# Tuning a minibinder against a peroxiredoxin

A phenylalanine sits in a surface loop of the target, a peroxiredoxin from Candidatus Poseidoniales, and offers its aromatic ring to both helices of a 67-residue minibinder.

Target sequence: MANDRTIVRLSESIGNRVVLAFYPAAFTGVCTKEMCTFTDSMTRLEVAEAEIFGISVDSIFANAAFSDANELGFPLLSDTNREATEAYGIAIPFVMPGYIASQRAIFVIDPNGIIGYSWVADNPGQEPDYDAVIAYCES

Starting binder sequence: GLRRLTREELAAIAAFYEEGAKSLGSPEKARKVGEAFVAEYEENGFDASDVDVSLDEETLDLTITFR

Predicted starting complex, target first:
């Protein structure tokens, strides 16, 4: 389970809080606004010594183009096998029968490896409370 | 193994590339989004000649058409 194990190892290796921002699909309007909003907040996250990763089922090609086009300030992880999506319990049917994506969600993993903040959208169009996420990382 | 998308799944997500390209406000960025779709299509095992990607640089309408 490469993507799930990779996320866990990043949290343990960094020794800082890790924000995982799951989104359903690159290029869509709510996803773009969310990733750009977190990019605009990078100074606060860096001062709080928090790392952030965007994560979706998109391929490395889609995520690279999405990141470059919007000049995103943090890495986007590609969960193409849905391993992290399923491990976090946020798999949703999306766009067509048989296609599974990640519901929009935020998890903040504390340095001890335990989730200290979580939010899962009721529907893909809901945005997270950006200020609440960042304030958690500052506390 | 990475999960490969079917041609039908790629057709369904093509709309996201079209939406993303239009929202960027830049013909150069929109063109790169179209190129990224072709790269994704080929990575999933399909021939780029099966798809036509065109950009209207005035409207930023990216159109992905499957042959």
């Amino acid at each position: 389970m490469a993507n799930d194990r990779t996320i866990v190892r990043l949290s343990e290796s960094i020794g800082n809080r890790v924000v995982l921002a799951f989104y359903p699909a690159a290029f869509t309007g709510v996803c773009t606004k969310e990733m750009c909003t977190f990019t605009d907040s990078m100074t606060r996250l860096e001062v709080a010594e928090a790392e952030i990763f965007g994560i979706s089922v998109d391929s490395i090609f889609a995520n690279a183009a999405f990141s470059d086009a919007n000049e995103l300030g943090f890495p986007l992880l590609s969960d193409t096998n849905r391993e992290a999506t399923e491990a976090y319990g946020i798999a949703i049917p999306f766009v067509m029968p048989g296609y599974i994506a990640s519901q929009r969600a935020i998890f903040v993993i504390d340095p001890n490896g335990i989730i200290g903040y979580s939010w899962v959208a009721d529907n893909p169009g809901q945005e997270p409370d950006y200020d609440a996420v960042i304030a958690y990382c500052e506390s | 193994g990475l999960r490969r998308l079917t041609r039908e799944e790629l057709a369904a997500i093509a709309a996201f590339y079209e939406e993303g390209a239009k929202s960027l406000g830049s013909p150069e960025k929109a063109r790169k989004v179209g190129e990224a779709f072709v790269a994704e299509y080929e990575e999933n095992g399909f021939d780029a000649s099966d798809v036509d990607v065109s950009l209207d640089e005035e409207t930023l309408d990216l159109t992905i058409t499957f042959r």

That ring is the target's Phe27. The site also includes a helical stretch with Phe61, Ala62, Asp68 and Ala69, and loops carrying Ser59, Asn81, Arg82 and the largely nonpolar Phe94, Val95, Met96 and Tyr99. Every structure and effect here comes from computational prediction, and none is measured. Each step makes substitutions in the incumbent, the best binder so far, and is judged against it.

## Around the Phe27 loop

Step 1 is E19D/K29L. The binder's Glu19, in helix 1, hydrogen-bonds to the backbone of target Gly29. Its Lys29, in helix 2, lies against target Ala69, hydrogen-bonds to that residue's backbone and forms a salt bridge with target Glu71. With E19D/K29L applied, predicted binding is greatly reduced. The variant has no reliable placement, so its contacts cannot be read. Aspartate may be too short to reach Gly29, and leucine cannot make lysine's polar bonds, but the two effects are not separable.

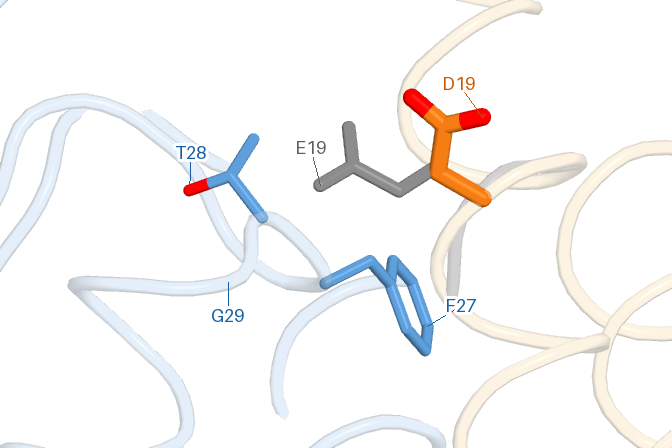
E19D laid onto the incumbent's pose near target Phe27, Thr28 and Gly29, with the old side chain gray, the new one orange and target residues blue. Here and below, any dashes link polar atoms that lie close in one sampled model; the description keeps to bonds found in a majority of the models.

Step 2 pairs the same helix 2 substitution with another, as F16I/K29L. The binder's Phe16, in helix 1, nestles among target Ala25, Thr28, Phe94 and Val95, while Lys29 holds Ala69 and Glu71. If the binder takes on this pair, its engagement with the target will likely be severely impaired. Ile16 reaches only Val95, and Leu29 keeps just a nonpolar contact with Ala69. Binder Tyr17 also leaves Phe27 and Glu19 loses its bond to Gly29, while Ala36 and Glu40 settle against target Phe61 and Ser59. The smaller, branched isoleucine probably underfills the ring's pocket, though K29L may share the blame.

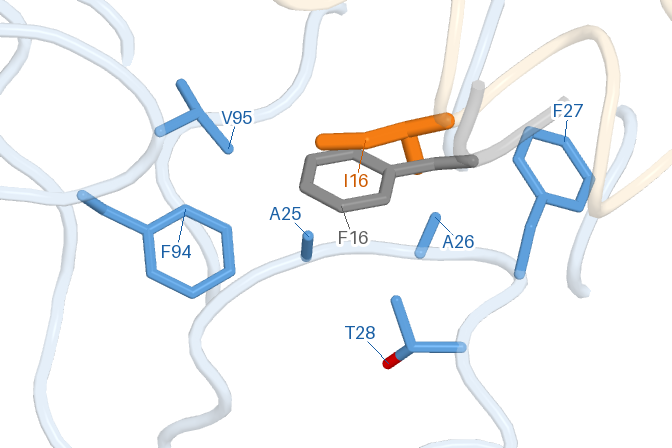
F16I beside target Ala25, Phe27, Thr28, Phe94 and Val95.

Step 3 is E8L/Y17F, both in helix 1. The binder's Glu8 only grazes target Met96, whereas Tyr17 rests against target Phe27 and Ala62. Predicted affinity after E8L/Y17F: much reduced. No dependable complex emerges. Phenylalanine removes only a hydroxyl, and the incumbent shows no hydrogen bond from that group to the target, so the contacts do not explain the drop. The leucine at position 8 could equally be responsible.

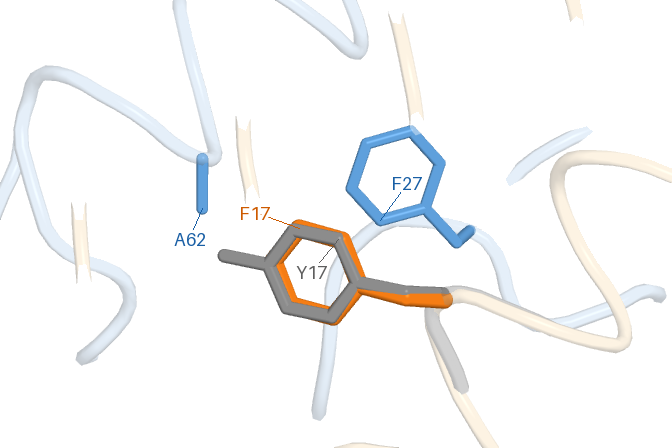
Y17F laid onto the incumbent's pose, with target Phe27 and Ala62.

## The flanks at Met96 and Ser59

Step 4, E9H/E40K, changes both flanks. The binder's Glu9, in helix 1, lies along target Met96 and Tyr99, and Glu40, in helix 2, hydrogen-bonds to target Ser59. Per the model, binding after E9H/E40K falls far below the incumbent's. The binder's position becomes uncertain. Lysine cannot accept a hydrogen bond as a carboxylate does, and a histidine ring may fit poorly where a flexible glutamate lay. Either could account for the loss.

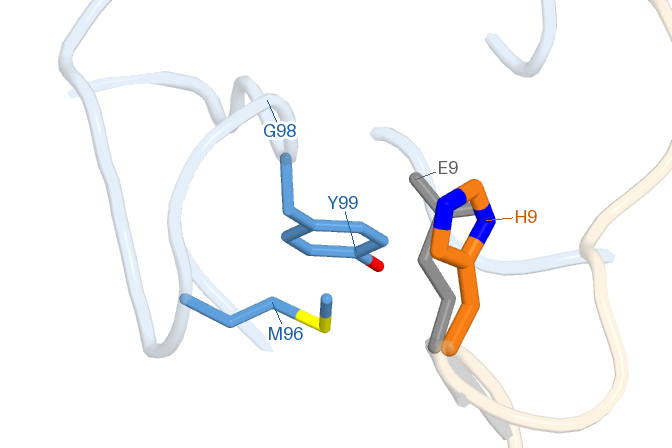
E9H laid onto the incumbent's pose, with target Met96, Gly98 and Tyr99.

Step 5 is Y17N alone, replacing the binder ring that touches target Phe27 and Ala62. Our calculations indicate that Y17N strongly disfavors complex formation. They give no trustworthy binding geometry, and this time the loss belongs to position 17. A small polar amide presumably cannot cover the nonpolar surface that tyrosine covers.

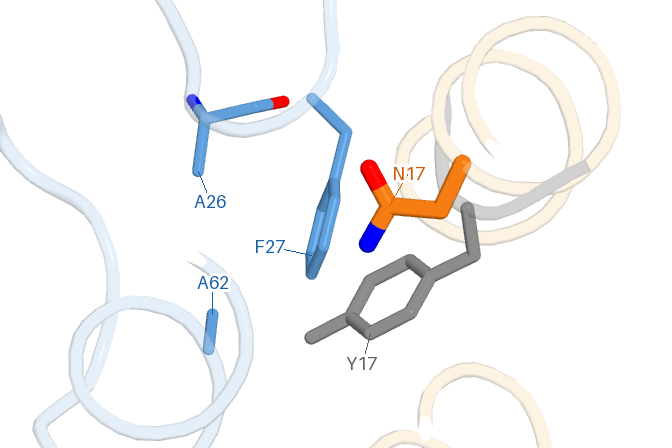
Y17N laid onto the incumbent's pose, with target Ala26, Phe27 and Ala62.

Step 6 is E40H, at the binder's hydrogen-bond partner for target Ser59. Basically, E40H pushes predicted binding sharply downward. The complex is no longer well defined. Histidine can form hydrogen bonds, but it is shorter, stiffer and mostly neutral. Together with step 4, this suggests that the spot suits glutamate's reach and negative charge.

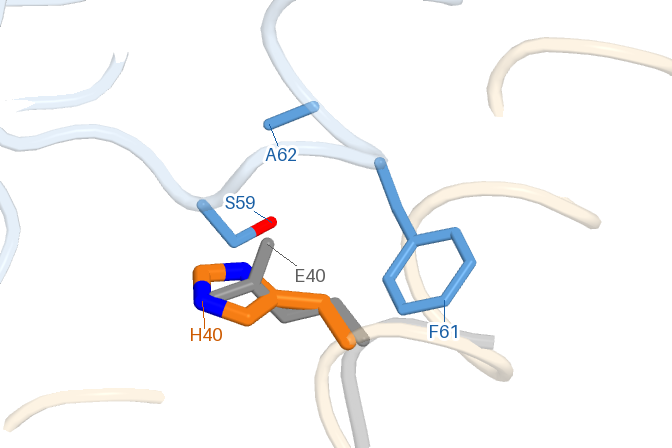
E40H beside target Ser59, Phe61 and Ala62.

Step 7 is E8D, shortening the binder side chain that brushes target Met96. With E8D applied, binding is presumably maintained. Asp8 now rests on Met96 and binder Ala12 meets target Val95, yet these contacts bring no clear gain. This peripheral position seems to accept either acid. The starting design remains the incumbent.

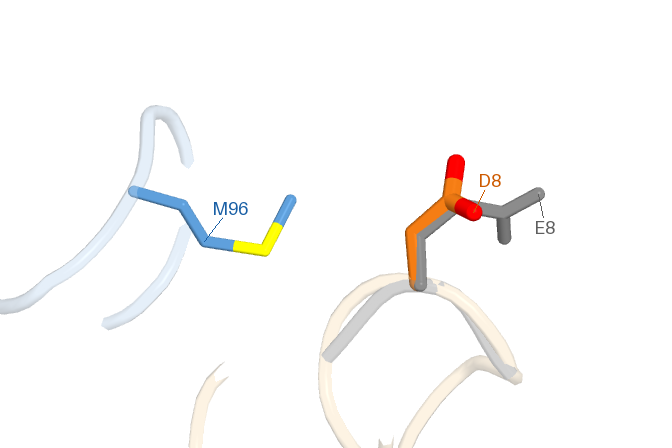
E8D beside target Met96.

Step 8 is E40R/F66L. The binder's Glu40 bonds to target Ser59, while Phe66, in its second strand, has no lasting contact with the target. If the binder takes on E40R/F66L, its engagement will likely be heavily impaired. The prediction cannot settle on a docked arrangement. Arginine is another departure from the carboxylate, consistent with the lysine and histidine results, although F66L could also disturb the binder's own fold.

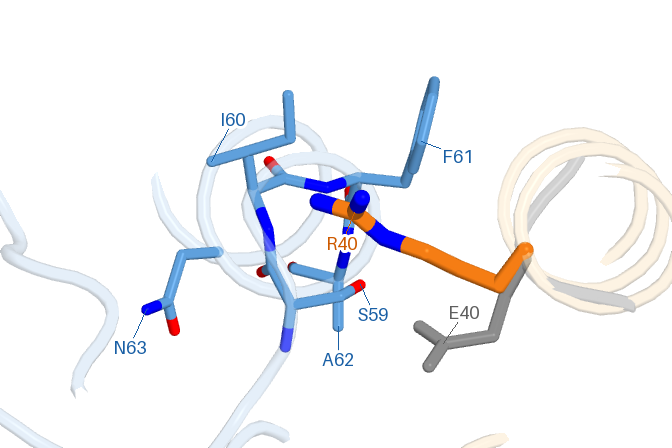
E40R laid onto the incumbent's pose, with target Ser59, Ile60, Phe61, Ala62 and Asn63.

## Helix 2 and the N-terminal loop

Step 9 is V33I. The binder's Val33, in helix 2, leans on target Phe27. Predicted affinity after V33I: improved. Ile33 keeps that contact, binder Phe16 now reaches Phe27 too, and Glu40 fits more closely against target Ser59. The extra methylene probably fills space beside the ring and snugs up the surrounding residues without changing the nonpolar chemistry. V33I is carried forward in the new incumbent.

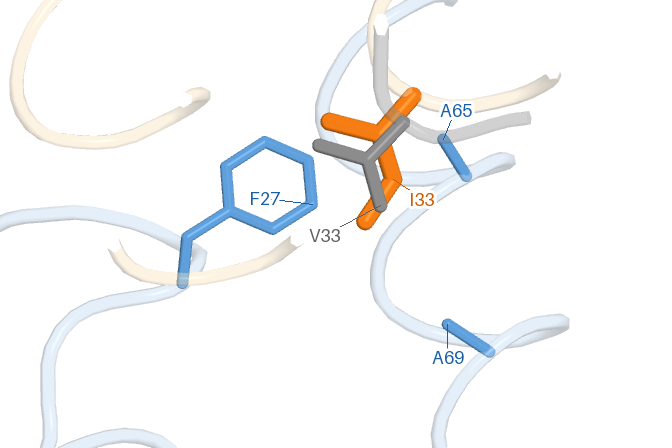
V33I beside target Phe27, Ala65 and Ala69.

Step 10 is L2S/R3E, in the binder's N-terminal loop. Leu2 touches target Met1. Arg3 makes a backbone hydrogen bond to target Asn81 and lies against target Arg82, despite their like charges. Per the model, binding after L2S/R3E moves steeply downward. No credible pose remains. Charge alone would favor glutamate beside Arg82, so simple electrostatics does not explain this. Losing the leucine's nonpolar contact or the arginine's long packing surface may matter more.

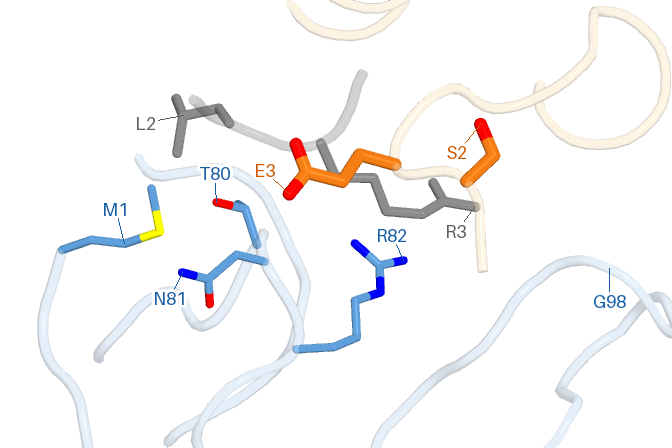
L2S/R3E near target Met1, Thr80, Asn81, Arg82 and Gly98.

## Helix 1 and the loop that follows it

Step 11 is E9D/F16R. The binder's Glu9 lies on target Met96 and Tyr99, and Phe16 is now enclosed by target Ala25, Phe27, Thr28, Phe94 and Val95. Our calculations indicate that E9D/F16R weighs heavily against complex formation. The binder cannot be placed with any assurance. Burying a charge in this mostly nonpolar pocket is a plausible cause, though the shorter Asp9 may also give up packing.

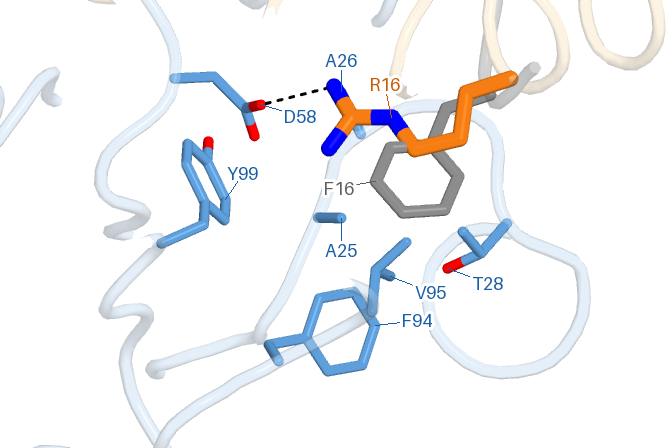
F16R among target Ala25, Thr28, Asp58, Phe94, Val95 and Tyr99.

Step 12 is E18K/G25K. Neither the binder's Glu18, in helix 1, nor Gly25, in the following loop, keeps up any contact with the target. Basically, E18K/G25K pushes predicted binding upward. Neither lysine engages the target, and the new contact is elsewhere, between binder Ala36 and target Phe61. The contacts leave the gain largely unexplained. Added positive charge may suit this acidic target, or the binder's conformation may shift subtly. Both substitutions join V33I in the incumbent, with neither credited alone.

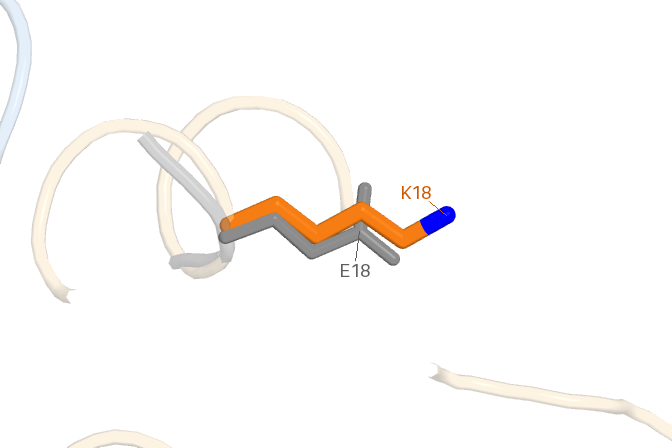
E18K, with no target residue close enough to be drawn.

Step 13 is S23K. The binder's Ser23, at the end of helix 1, has no regular partner on the target. With S23K applied, binding is expected to stay about the same. Lys23 skims target Phe27, Thr28, Gly29 and Thr32, apparently coming within reach of them without forming a firm interaction. The incumbent keeps its serine.

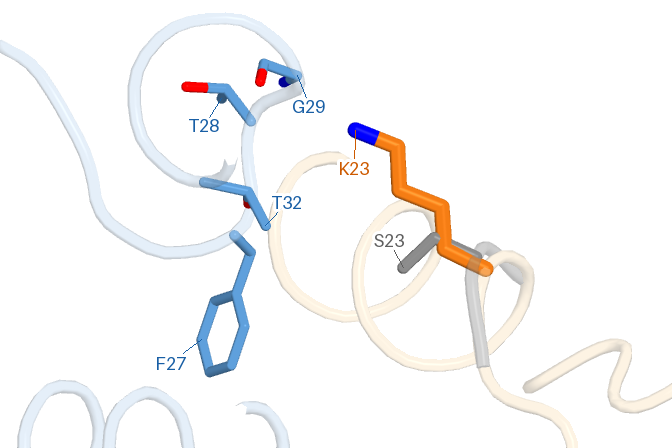
S23K beside target Phe27, Thr28, Gly29 and Thr32.

Step 14 is F16Q alone, in the pocket formed by target Ala25, Phe27, Thr28, Phe94 and Val95. If the binder takes on F16Q, its engagement will likely be drastically weakened. The modelled complex loses its definition. This isolates position 16 as important. With the isoleucine and arginine variants in view, the pocket appears to need a broad, flat, nonpolar side chain.

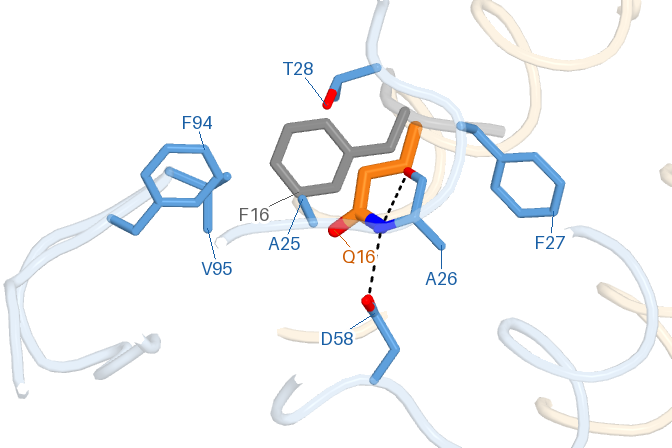
F16Q among target Ala25, Phe27, Thr28, Asp58, Phe94 and Val95.

Step 15 is L5V/Y17M. The binder's Leu5, in the N-terminal loop, touches target Tyr99, and Tyr17 sits on target Phe27 and Ala62. Predicted affinity after L5V/Y17M: greatly reduced. Again no convincing pose appears. Methionine is nonpolar but lacks tyrosine's shape, and valine may fall short of Tyr99. Every variant lacking Tyr17 fares badly, though only Y17N tests that position alone.

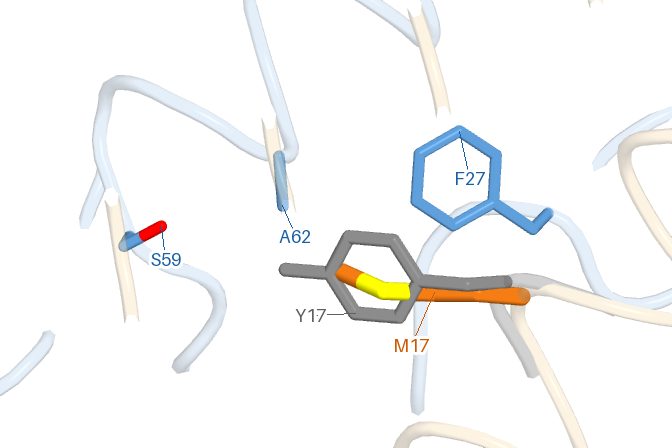
Y17M laid onto the incumbent's pose, with target Phe27, Ser59 and Ala62.

Step 16 is S23K/L24A. The binder's Ser23 stands clear of the target, while its loop neighbor Leu24 rests on target Ala69. Per the model, binding after S23K/L24A moves upward from the incumbent. Lys23 now hydrogen-bonds to the backbone of target Phe27, and Ala24 lets go of Ala69. Binder Lys29 trades its salt bridge with target Glu71 for one with Asp68, also lying against Asp68 and bonding to its backbone. Since S23K alone is neutral, L24A appears necessary to this gain, perhaps by making room for the lysines to settle. It is not tested alone, and the pair is carried forward.

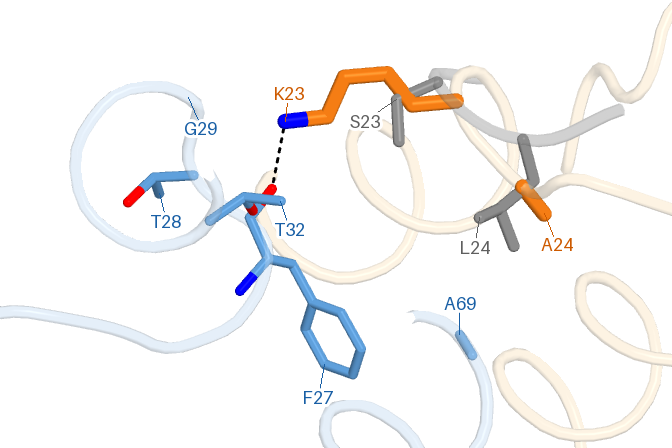
S23K/L24A near target Phe27, Thr28, Gly29, Thr32 and Ala69.

Step 17 is G1H/I13W. The binder's Gly1 makes a backbone hydrogen bond to target Asn81, and Ile13, in helix 1, touches target Tyr99. Our calculations indicate that G1H/I13W strongly disfavors complex formation. The binder finds no well-supported position. Tryptophan may be too bulky beside Tyr99, or histidine may disturb the terminal bond; the step cannot distinguish these.

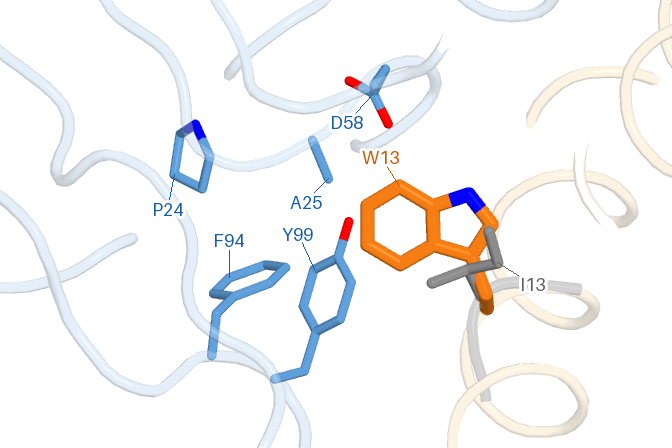
I13W near target Pro24, Ala25, Asp58, Phe94 and Tyr99.

## The whole interface

The best design overall is that of step 16, carrying E18K/S23K/L24A/G25K/V33I. It is predicted to bind far better than the starting design, with a confidently modelled interface.

Final binder sequence: GLRRLTREELAAIAAFYKEGAKKAKSPEKARKIGEAFVAEYEENGFDASDVDVSLDEETLDLTITFR

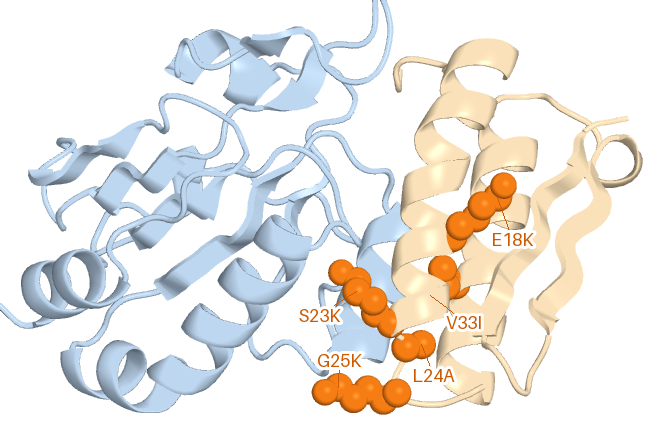
The final complex, with the target pale blue, the binder pale orange and side chains that differ from the start as orange spheres.

The predictions favor a nonpolar center built around target Phe27. On the binder, that means phenylalanine at 16, reaching into the Phe94 and Val95 pocket, tyrosine at 17 against Phe27 and Ala62, and isoleucine in preference to valine at 33.

Around this center they favor long polar side chains: binder Glu40 for target Ser59, Glu19 for the Gly29 backbone, Lys23 for the Phe27 backbone when paired with a small Ala24, and Lys29 and Lys32 for salt bridges with Asp68. Lysines at 18 and 25 help as a pair without direct contact. The favored design also keeps binder Ala36, Ala39 and Glu43 against target Phe61, Leu5, Glu9, Ala12 and Ile13 along Met96 and Tyr99, and Gly1 and Arg3 at Asn81.

The clearest things to avoid, by these predictions, are polar replacements for binder Phe16 or Tyr17 and giving up the carboxylate at 40. Removing Lys29, shortening Glu9 or Glu19, enlarging Ile13 and altering the N-terminal loop also look risky, though that evidence comes only from paired substitutions.